# Fitting a helical minibinder to RecX

The target is the regulatory protein RecX from Oceanospirillum: MAAKKLTTESEIFQAAIDLLSRRDYAAGELKQKLLAKTGPAEAESSEGDGFDEPVEPQVSPRELIERVIIRVQEAGYQSDERYIEMLVRARKERGYGPQFIAQYLQQYKLDSLLVEEYIDSRDPEWKEYALRQLEKKYRQPSDDFKERQKQQRHLYQRGFNSDQIRWAMSRFDEDTI

The starting binder is a 63-residue miniprotein: DEEDEEDEDFEITLSDLEFIFSFFVEALEAFANGEEDPEETFLDLEAARDNFLDALREYIEQQ

Backbone model:
Amino acid sequence: MAAKKLTTESEIFQAAIDLLSRRDYAAGELKQKLLAKTGPAEAESSEGDGFDEPVEPQVSPRELIERVIIRVQEAGYQSDERYIEMLVRARKERGYGPQFIAQYLQQYKLDSLLVEEYIDSRDPEWKEYALRQLEKKYRQPSDDFKERQKQQRHLYQRGFNSDQIRWAMSRFDEDTI
Amino acid sequence: DEEDEEDEDFEITLSDLEFIFSFFVEALEAFANGEEDPEETFLDLEAARDNFLDALREYIEQQ
């Protein structure tokens, strides 16, 4: 029994709802997942069994998916904004800084103005997240110059900026140097 | 209790690993090209490697 491909707008819509019930998705990611689940309409669509509508084979799978994406967006089930808010929160909690998260979100072709509404690198909270990442990864500060340089570069690779790194390193060192 | 981790449901994905790995590749290329200070580019490479290994370990632990 081969895996059944989705061929109707109704089936694709239900699959979209099932995916969205688990988590938020960027529209582009959702489209790709739906495309992987859909196939071209087969000839048996003209057999007259269980048709809700007349046979209409002229609508491509990609066009059906676009219609579904519009429907879930208009119904409020899918929102790029909710996806961005969730992702920023989740990656910030995992010790990633604003530059990393912004660049990561660009891979999904998300609107940069929308992303900037949720990532303000001047927010002092980022400094606290940088410190938490140091404490999680290294547990204690070091007096060794090379080790301190390594810790700074770790935060840089995590996407924190210079001010955030300097603040976190200062607080991480209990001597407040 | 294994309830859904609301804020933690967004775990490290394969897409995250691929993205983080690209930074490691860029750092490796910078070090190998030798156009910049090799000590600085090696420190960058070491940090990018560690960042990828951290993400990979986390991904494996989620499985």

The site is mostly helical and rich in arginine. The binder's first helix and following loop lie by target R23 and the stretch from Y83 to R94. Its second helix meets target R91 and the aromatic F100, Y104 and Y108, while its third reaches R94, K137 and the stretch from Q149 to R158. All structures and effects on binding here are computed, not measured.

## Trial 1

The substitutions are I to P at position 12 and I to L at position 20. Binder I12 rests against target R94, and I20 against target F100. When both are applied, contact with the target should weaken greatly. No reliable pose emerges, so neither can be singled out.

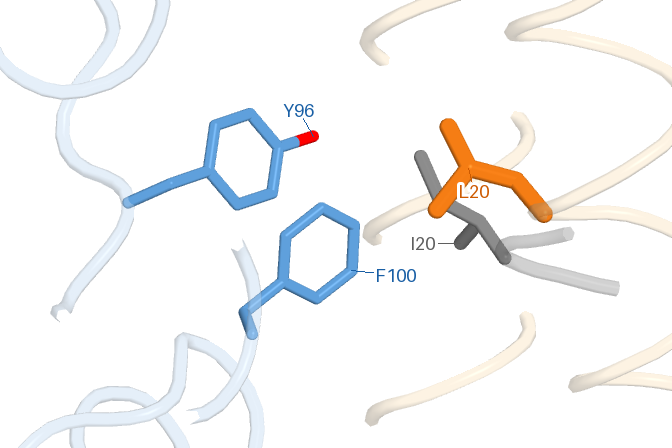
I to L at position 20 near target Y96 and F100, with the old side chain gray, the new one orange and target residues blue. Here and below, any dashes link polar atoms that lie close in one sampled model; the text counts only contacts that most of the models share.

## Trial 2

The binder changes E to R at position 11, E to L at 40 and E to Q at 58. E11 grazes target R91 and R94, while E40 and E58 form salt bridges with target R153 and R94, respectively. The predicted consequence is weakened binding, with no dependable pose. Trading three acids for one base may suit this positive surface poorly.

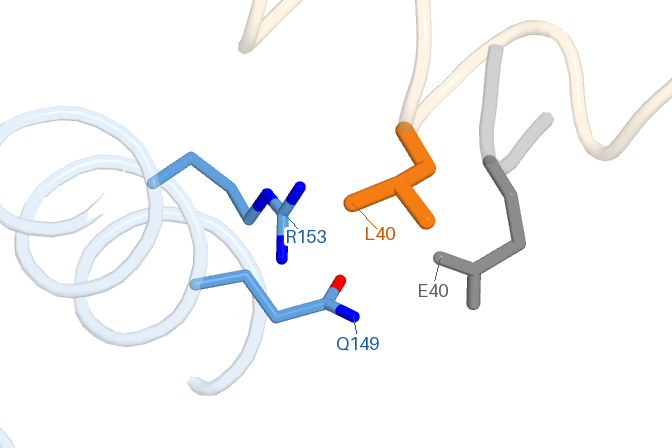
E to L at position 40, with target Q149 and R153.

## Trial 3

Three substitutions fall in the binder's third helix: E to L at position 40, L to I at 43 and E to V at 46. E40 pairs with target R153, L43 lies against target Q149 and R153, and E46 brushes target K150. Per the model, they probably impair recognition severely. The pose is uncertain, though two new β-branched residues could plausibly strain the helix.

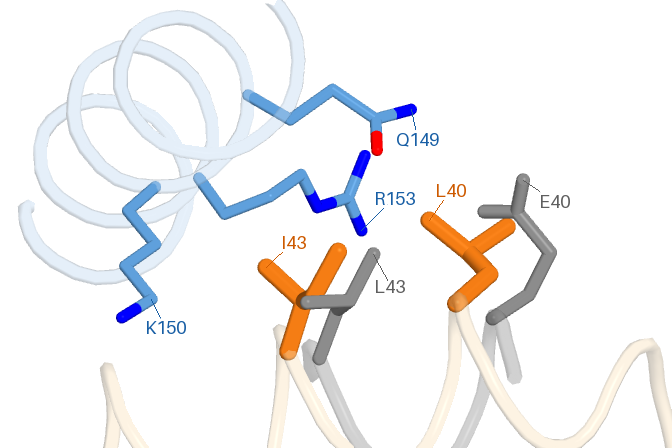
L to I at position 43 and E to L at 40, with target Q149, K150 and R153.

## Trial 4

Next come E to D at position 6, E to Y at 11 and F to L at 23. Binder E6 has no lasting contact, E11 grazes target R91 and R94, and F23 sits on target F100 and Q103. Relative to the starting design, this is predicted to be a better binder, and it becomes the current lead.

Y11 makes a backbone hydrogen bond to target R91, L23 keeps only F100, and D6 stays free. Binder F10 and A47 lose contact with target R23 and Q157, respectively. A better-seated loop may explain the gain, but no substitution is isolated.

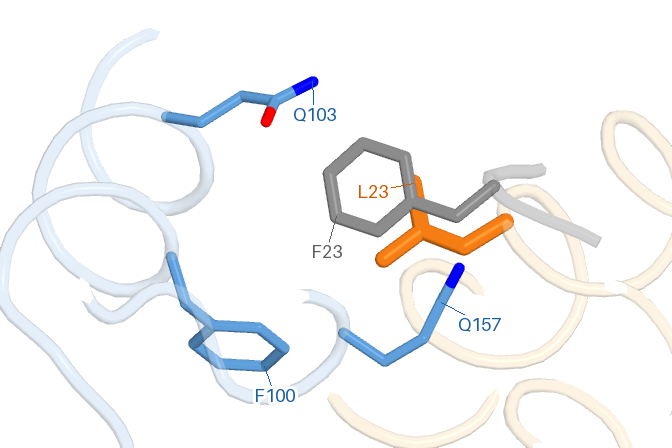
F to L at position 23, with target F100, Q103 and Q157.

## Trial 5

The sole substitution is D to L at position 9, where the binder's loop lies against target R23 and M86. Introduced into the current lead, it produces a predicted gain in binding and is kept. L9 holds both contacts and adds a backbone hydrogen bond to target R91. Leucine probably suits the methionine and the aliphatic stem of the arginine better than a carboxylate does.

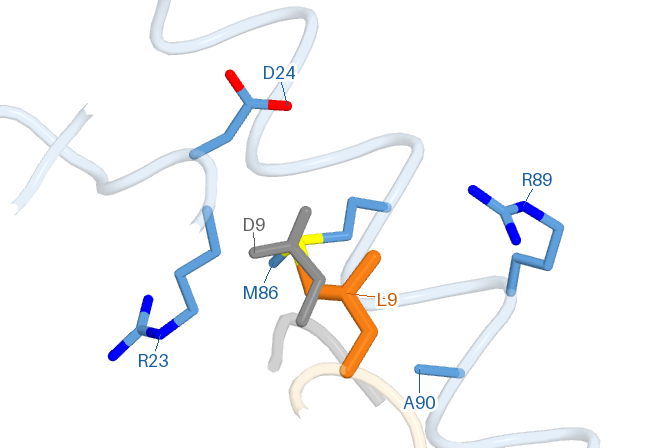
D to L at position 9, with target R23, M86 and A90 among the neighbors.

## Trial 6

This trial combines L to R at position 9, F to I at 19 and A to D at 47. Binder L9 contacts target R23, M86 and R91; F19 covers target F100, Q103 and Y104; A47 touches target R153. With these applied, contact should weaken sharply. There is no trustworthy pose, but placing an arginine among the target's arginines is one plausible cost.

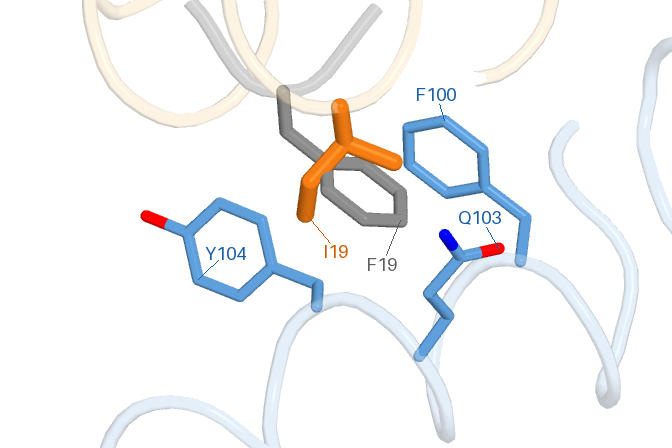
F to I at position 19, with target F100, Q103 and Y104.

## Trial 7

The substitutions are F to L at position 19, which covers target F100, Q103 and Y104, and E to D at 40, which pairs with target R153. The computed consequence is preserved binding, and the lead stays. Both new residues keep those contacts, although binder S15 loses hydrogen bonds to target Y104 and Y108. Leucine apparently supplies enough hydrophobic surface here.

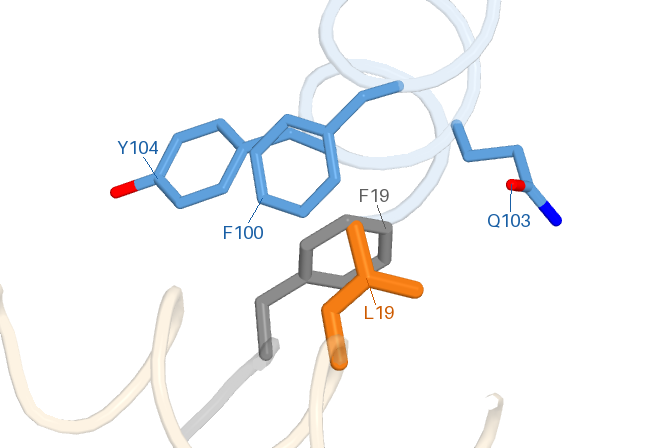
F to L at position 19, with target F100, Q103 and Y104.

## Trial 8

The binder changes D to E at position 16 and E to I at 40, whose acids pair with target R91 and R153, respectively. Per the model, this probably enhances recognition, and both are carried forward.

E16 keeps its salt bridge and also lies against target R91 and Y104. I40 only skims target Q149 and R153, while binder L43 gains packing against Q149 and K150, and a few contacts elsewhere lapse. The salt bridge at 40 is evidently dispensable, though credit for the gain cannot be divided.

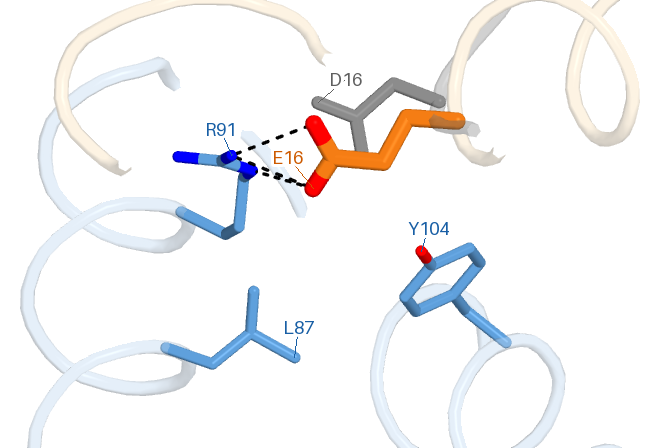
D to E at position 16, with target L87, R91 and Y104.

## Trial 9

Here the substitutions are E to K at position 16 and E to L at 58, the binder's salt-bridge partners for target R91 and R94. Relative to the current lead, the variant is predicted to be a far poorer binder. No convincing pose forms, probably because both arginines lose their partners and R91 now faces a like charge.

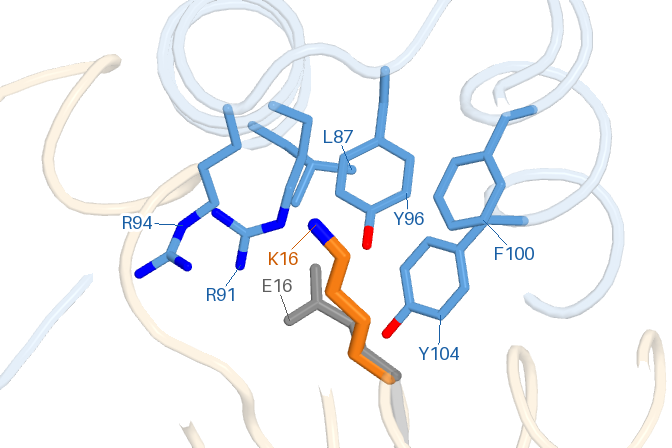
E to K at position 16, laid onto the earlier pose, with target R91, R94 and Y104 among the neighbors.

## Trial 10

This trial makes E to Q at position 16, L to Y at 43 and D to V at 44. Binder E16 and D44 pair with target R91 and R153, and L43 lies on target Q149, K150 and R153. Introduced together, they produce a large predicted loss in binding.

Q16 still hydrogen-bonds to R91, but without the charge. Y43 and V44 make only glancing contacts around R153. Losing both salt bridges and the leucine's fit probably adds up.

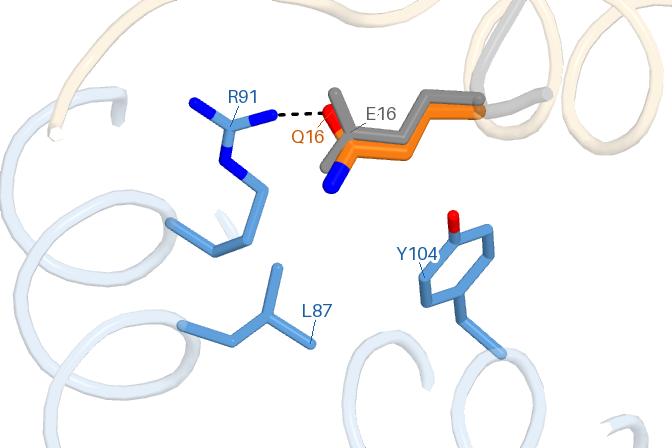
E to Q at position 16, with target L87, R91 and Y104.

## Trial 11

The substitutions are I to P at position 12, L to V at 17 and E to K at 26. Only binder I12 has a steady contact, with target R94. When they are applied, contact with the target should strengthen, and this becomes the current lead.

P12 just grazes target R91 and R94, the other two stay uninvolved, and binder D54 loses its salt bridge to target K137. The contacts do not explain the gain; proline may stiffen the loop. Its tolerance here points to L20, or the different background, as the trouble in trial 1.

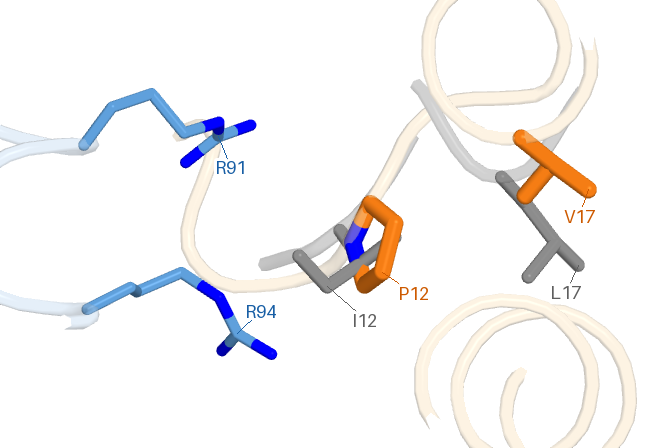
I to P at position 12 and L to V at 17, with target R91 and R94.

## Trial 12

The binder changes D to A at position 6, which brushes target R22 and R23, and N to Q at 51, which hydrogen-bonds to target R158. The predicted consequence is weakened binding. A6 has no steady contact, Q51 lies against target Q157 instead, and the pose shifts. The shorter amide may help hold the third helix in register.

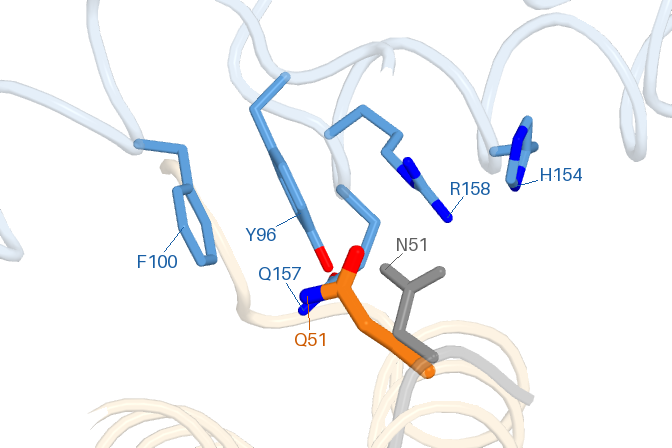
N to Q at position 51, with target H154, Q157 and R158 among the neighbors.

## Trial 13

Next are L to F at position 9, F to A at 19 and E to D at 58. Binder L9 contacts target R23, M86 and R91, F19 covers target F100, Q103 and Y104, and E58 pairs with target R94. Per the model, recognition is probably impaired.

F9 spreads onto target Y83, L87 and A90, and D58 keeps the salt bridge, but A19 reaches only Y104. Binder Y11 and S15 lose hydrogen bonds to target R91 and Y108. Uncovering F100 and crowding the loop are both plausible costs.

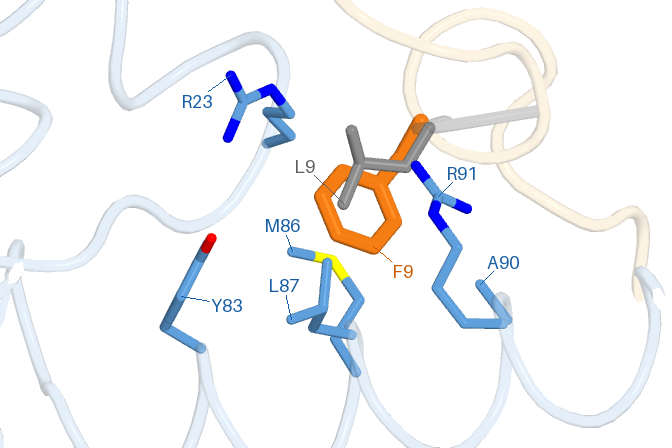
L to F at position 9, with target R23, Y83, M86, L87, A90 and R91.

## Trial 14

The substitutions are E to G at position 16, which pairs with target R91, and F to M at 19, which covers target F100, Q103 and Y104. Compared with the current lead, this is predicted to be a much poorer binder, with no reliable pose. Glycine is the likelier cause, since it removes the charge and tends to loosen a helix.

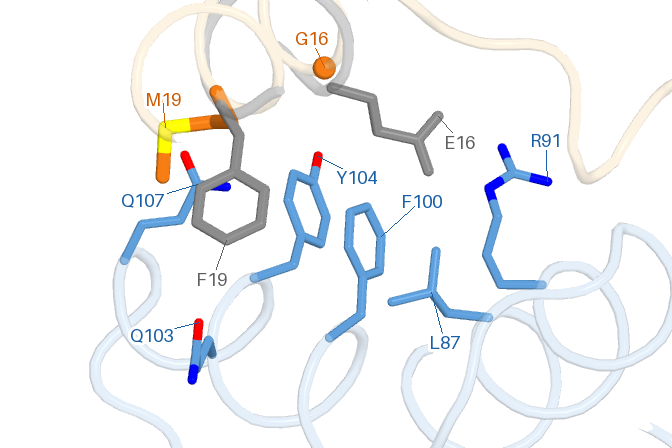
F to M at position 19 and E to G at 16, laid onto the earlier pose, with target R91, F100 and Y104 among the neighbors.

## Trial 15

This trial makes E to G at position 5, A to R at 30 and E to D at 58. Only binder E58 engages the target, through R94. Together they produce no net change in predicted binding, and the lead stays. G5 and R30 remain free and D58 keeps the salt bridge, suggesting that charge matters more than length there.

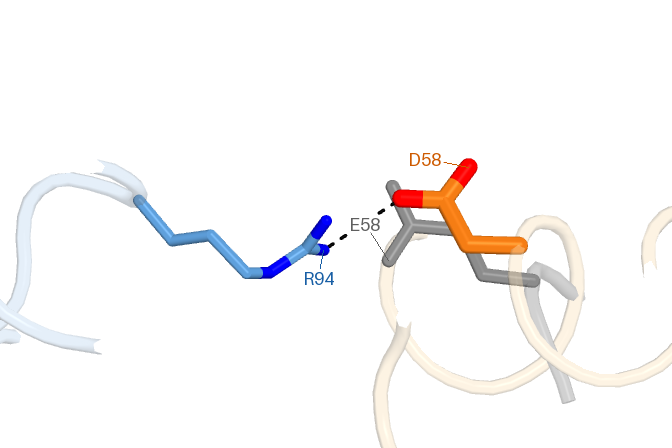
E to D at position 58, with target R94.

## Trial 16

The binder changes L to I at position 9, E to D at 16 and E to D at 58. L9 contacts target R23, M86 and R91, and the acids pair with target R91 and R94. With these applied, contact should persist essentially unchanged, so the lead stays. I9 reproduces the leucine's contacts and both salt bridges survive, though binder Y11 loses its backbone bond to R91. Either acid seems adequate at 16.

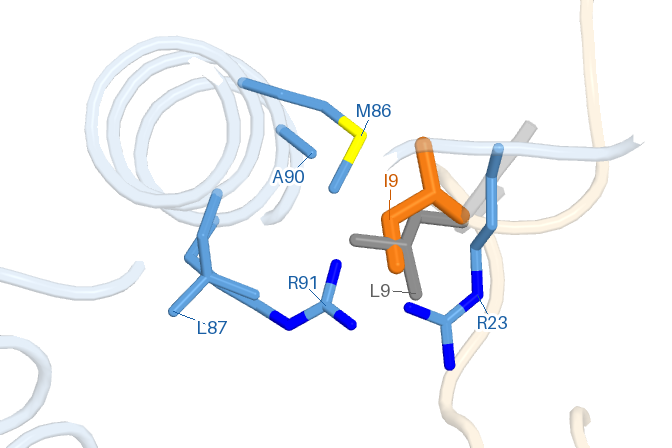
L to I at position 9, with target R23, M86, L87, A90 and R91.

## Trial 17

The substitutions are E to G at position 5, F to E at 10 and N to S at 33. Only binder F10 has a steady contact, a backbone hydrogen bond to target R94. The computed consequence is preserved binding, and none is kept. E10 makes the same bond, which presumably needs no particular side chain, and the others stay free.

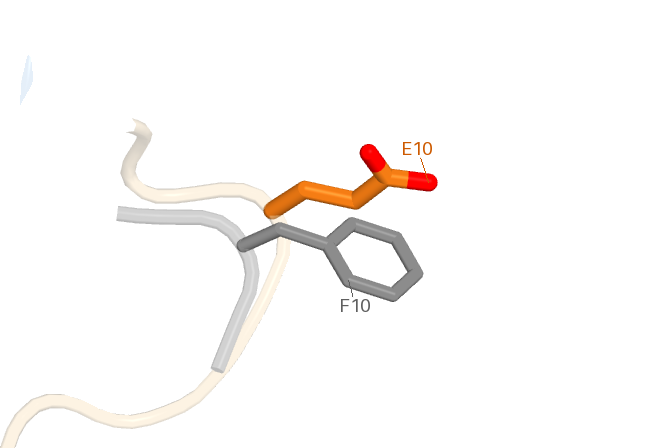
F to E at position 10, with no target residue close enough to draw.

## Trial 18

The sole substitution is D to S at position 1, where the binder has no lasting target contact. Per the model, it probably leaves recognition intact, and the lead stays. S1 is equally uninvolved, as suits a free terminus.

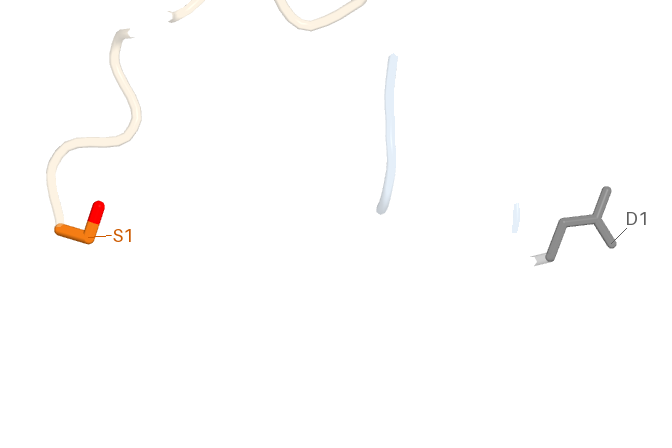
D to S at position 1, with the old binder laid onto the new pose and no target residue close enough to draw.

## Trial 19

This trial combines D to K at position 1, L to F at 9 and N to S at 51. Binder D1 is free, L9 contacts target R23, M86 and R91, and N51 hydrogen-bonds to target R158. Relative to the current lead, the variant is predicted to be a poorer binder.

K1 stays free, F9 spreads onto target L87 and A90, and S51 trades R158 for Q157. The pose shifts, and binder Y11 loses its bond to R91. These changes echo trials 12 and 13, so either F9 or S51 could be responsible.

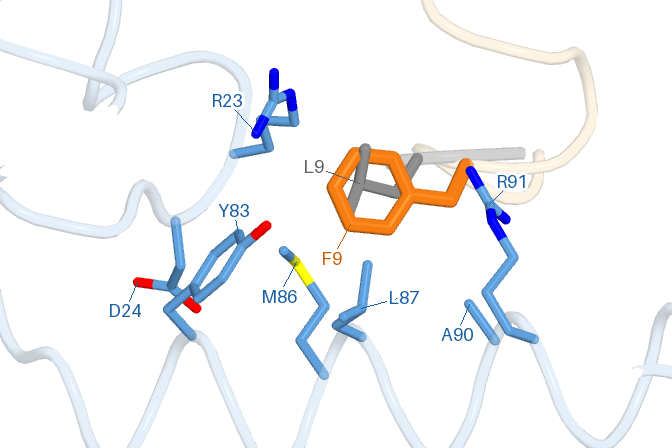
L to F at position 9, with target R23, M86, L87, A90 and R91 among the neighbors.

## What RecX asks of a binder

The best design comes from trial 11 and carries the substitutions of trials 4, 5 and 8 as well. It has a confidently modelled interface and is predicted to bind far better than the start: DEEDEDDELFYPTLSEVEFIFSLFVKALEAFANGEEDPEITFLDLEAARDNFLDALREYIEQQ

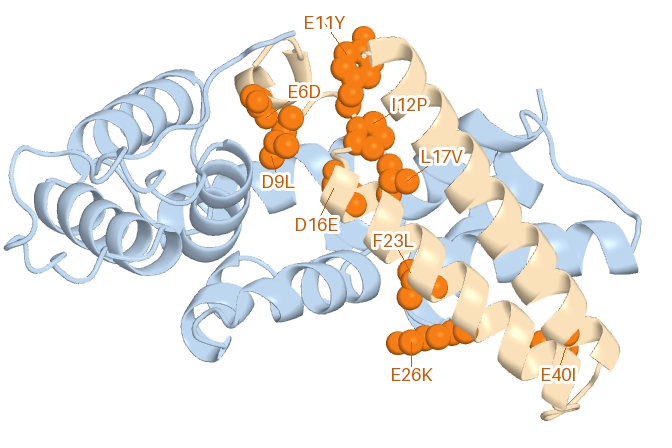
The final complex, with the target pale blue, the binder pale orange and side chains that differ from the start as orange spheres.

The predictions favor leucine or isoleucine at binder position 9, against target R23 and M86, with the backbone of residues 9 to 11 bonding to target R91 and R94. They favor an acid of either length at 16 and 58, facing those same arginines. Binder F19, I20 and L23 cover target F100, with leucine also tolerated at 19, while S15 hydrogen-bonds to target Y104, Q107 and Y108. In the third helix, the favored set is L43 against target Q149, K150 and R153, D44 paired with R153, and N51 bonded to R158. Position 40 needs no charge, and positions 1, 5, 10, 30 and 33 appear permissive.

The predictions disfavor removing the acids at 16, 44 or 58, putting phenylalanine or arginine at 9, shrinking 19 to alanine, and replacing L43 or N51. Each of these warnings comes from combined substitutions, so it is an inference about the individual position.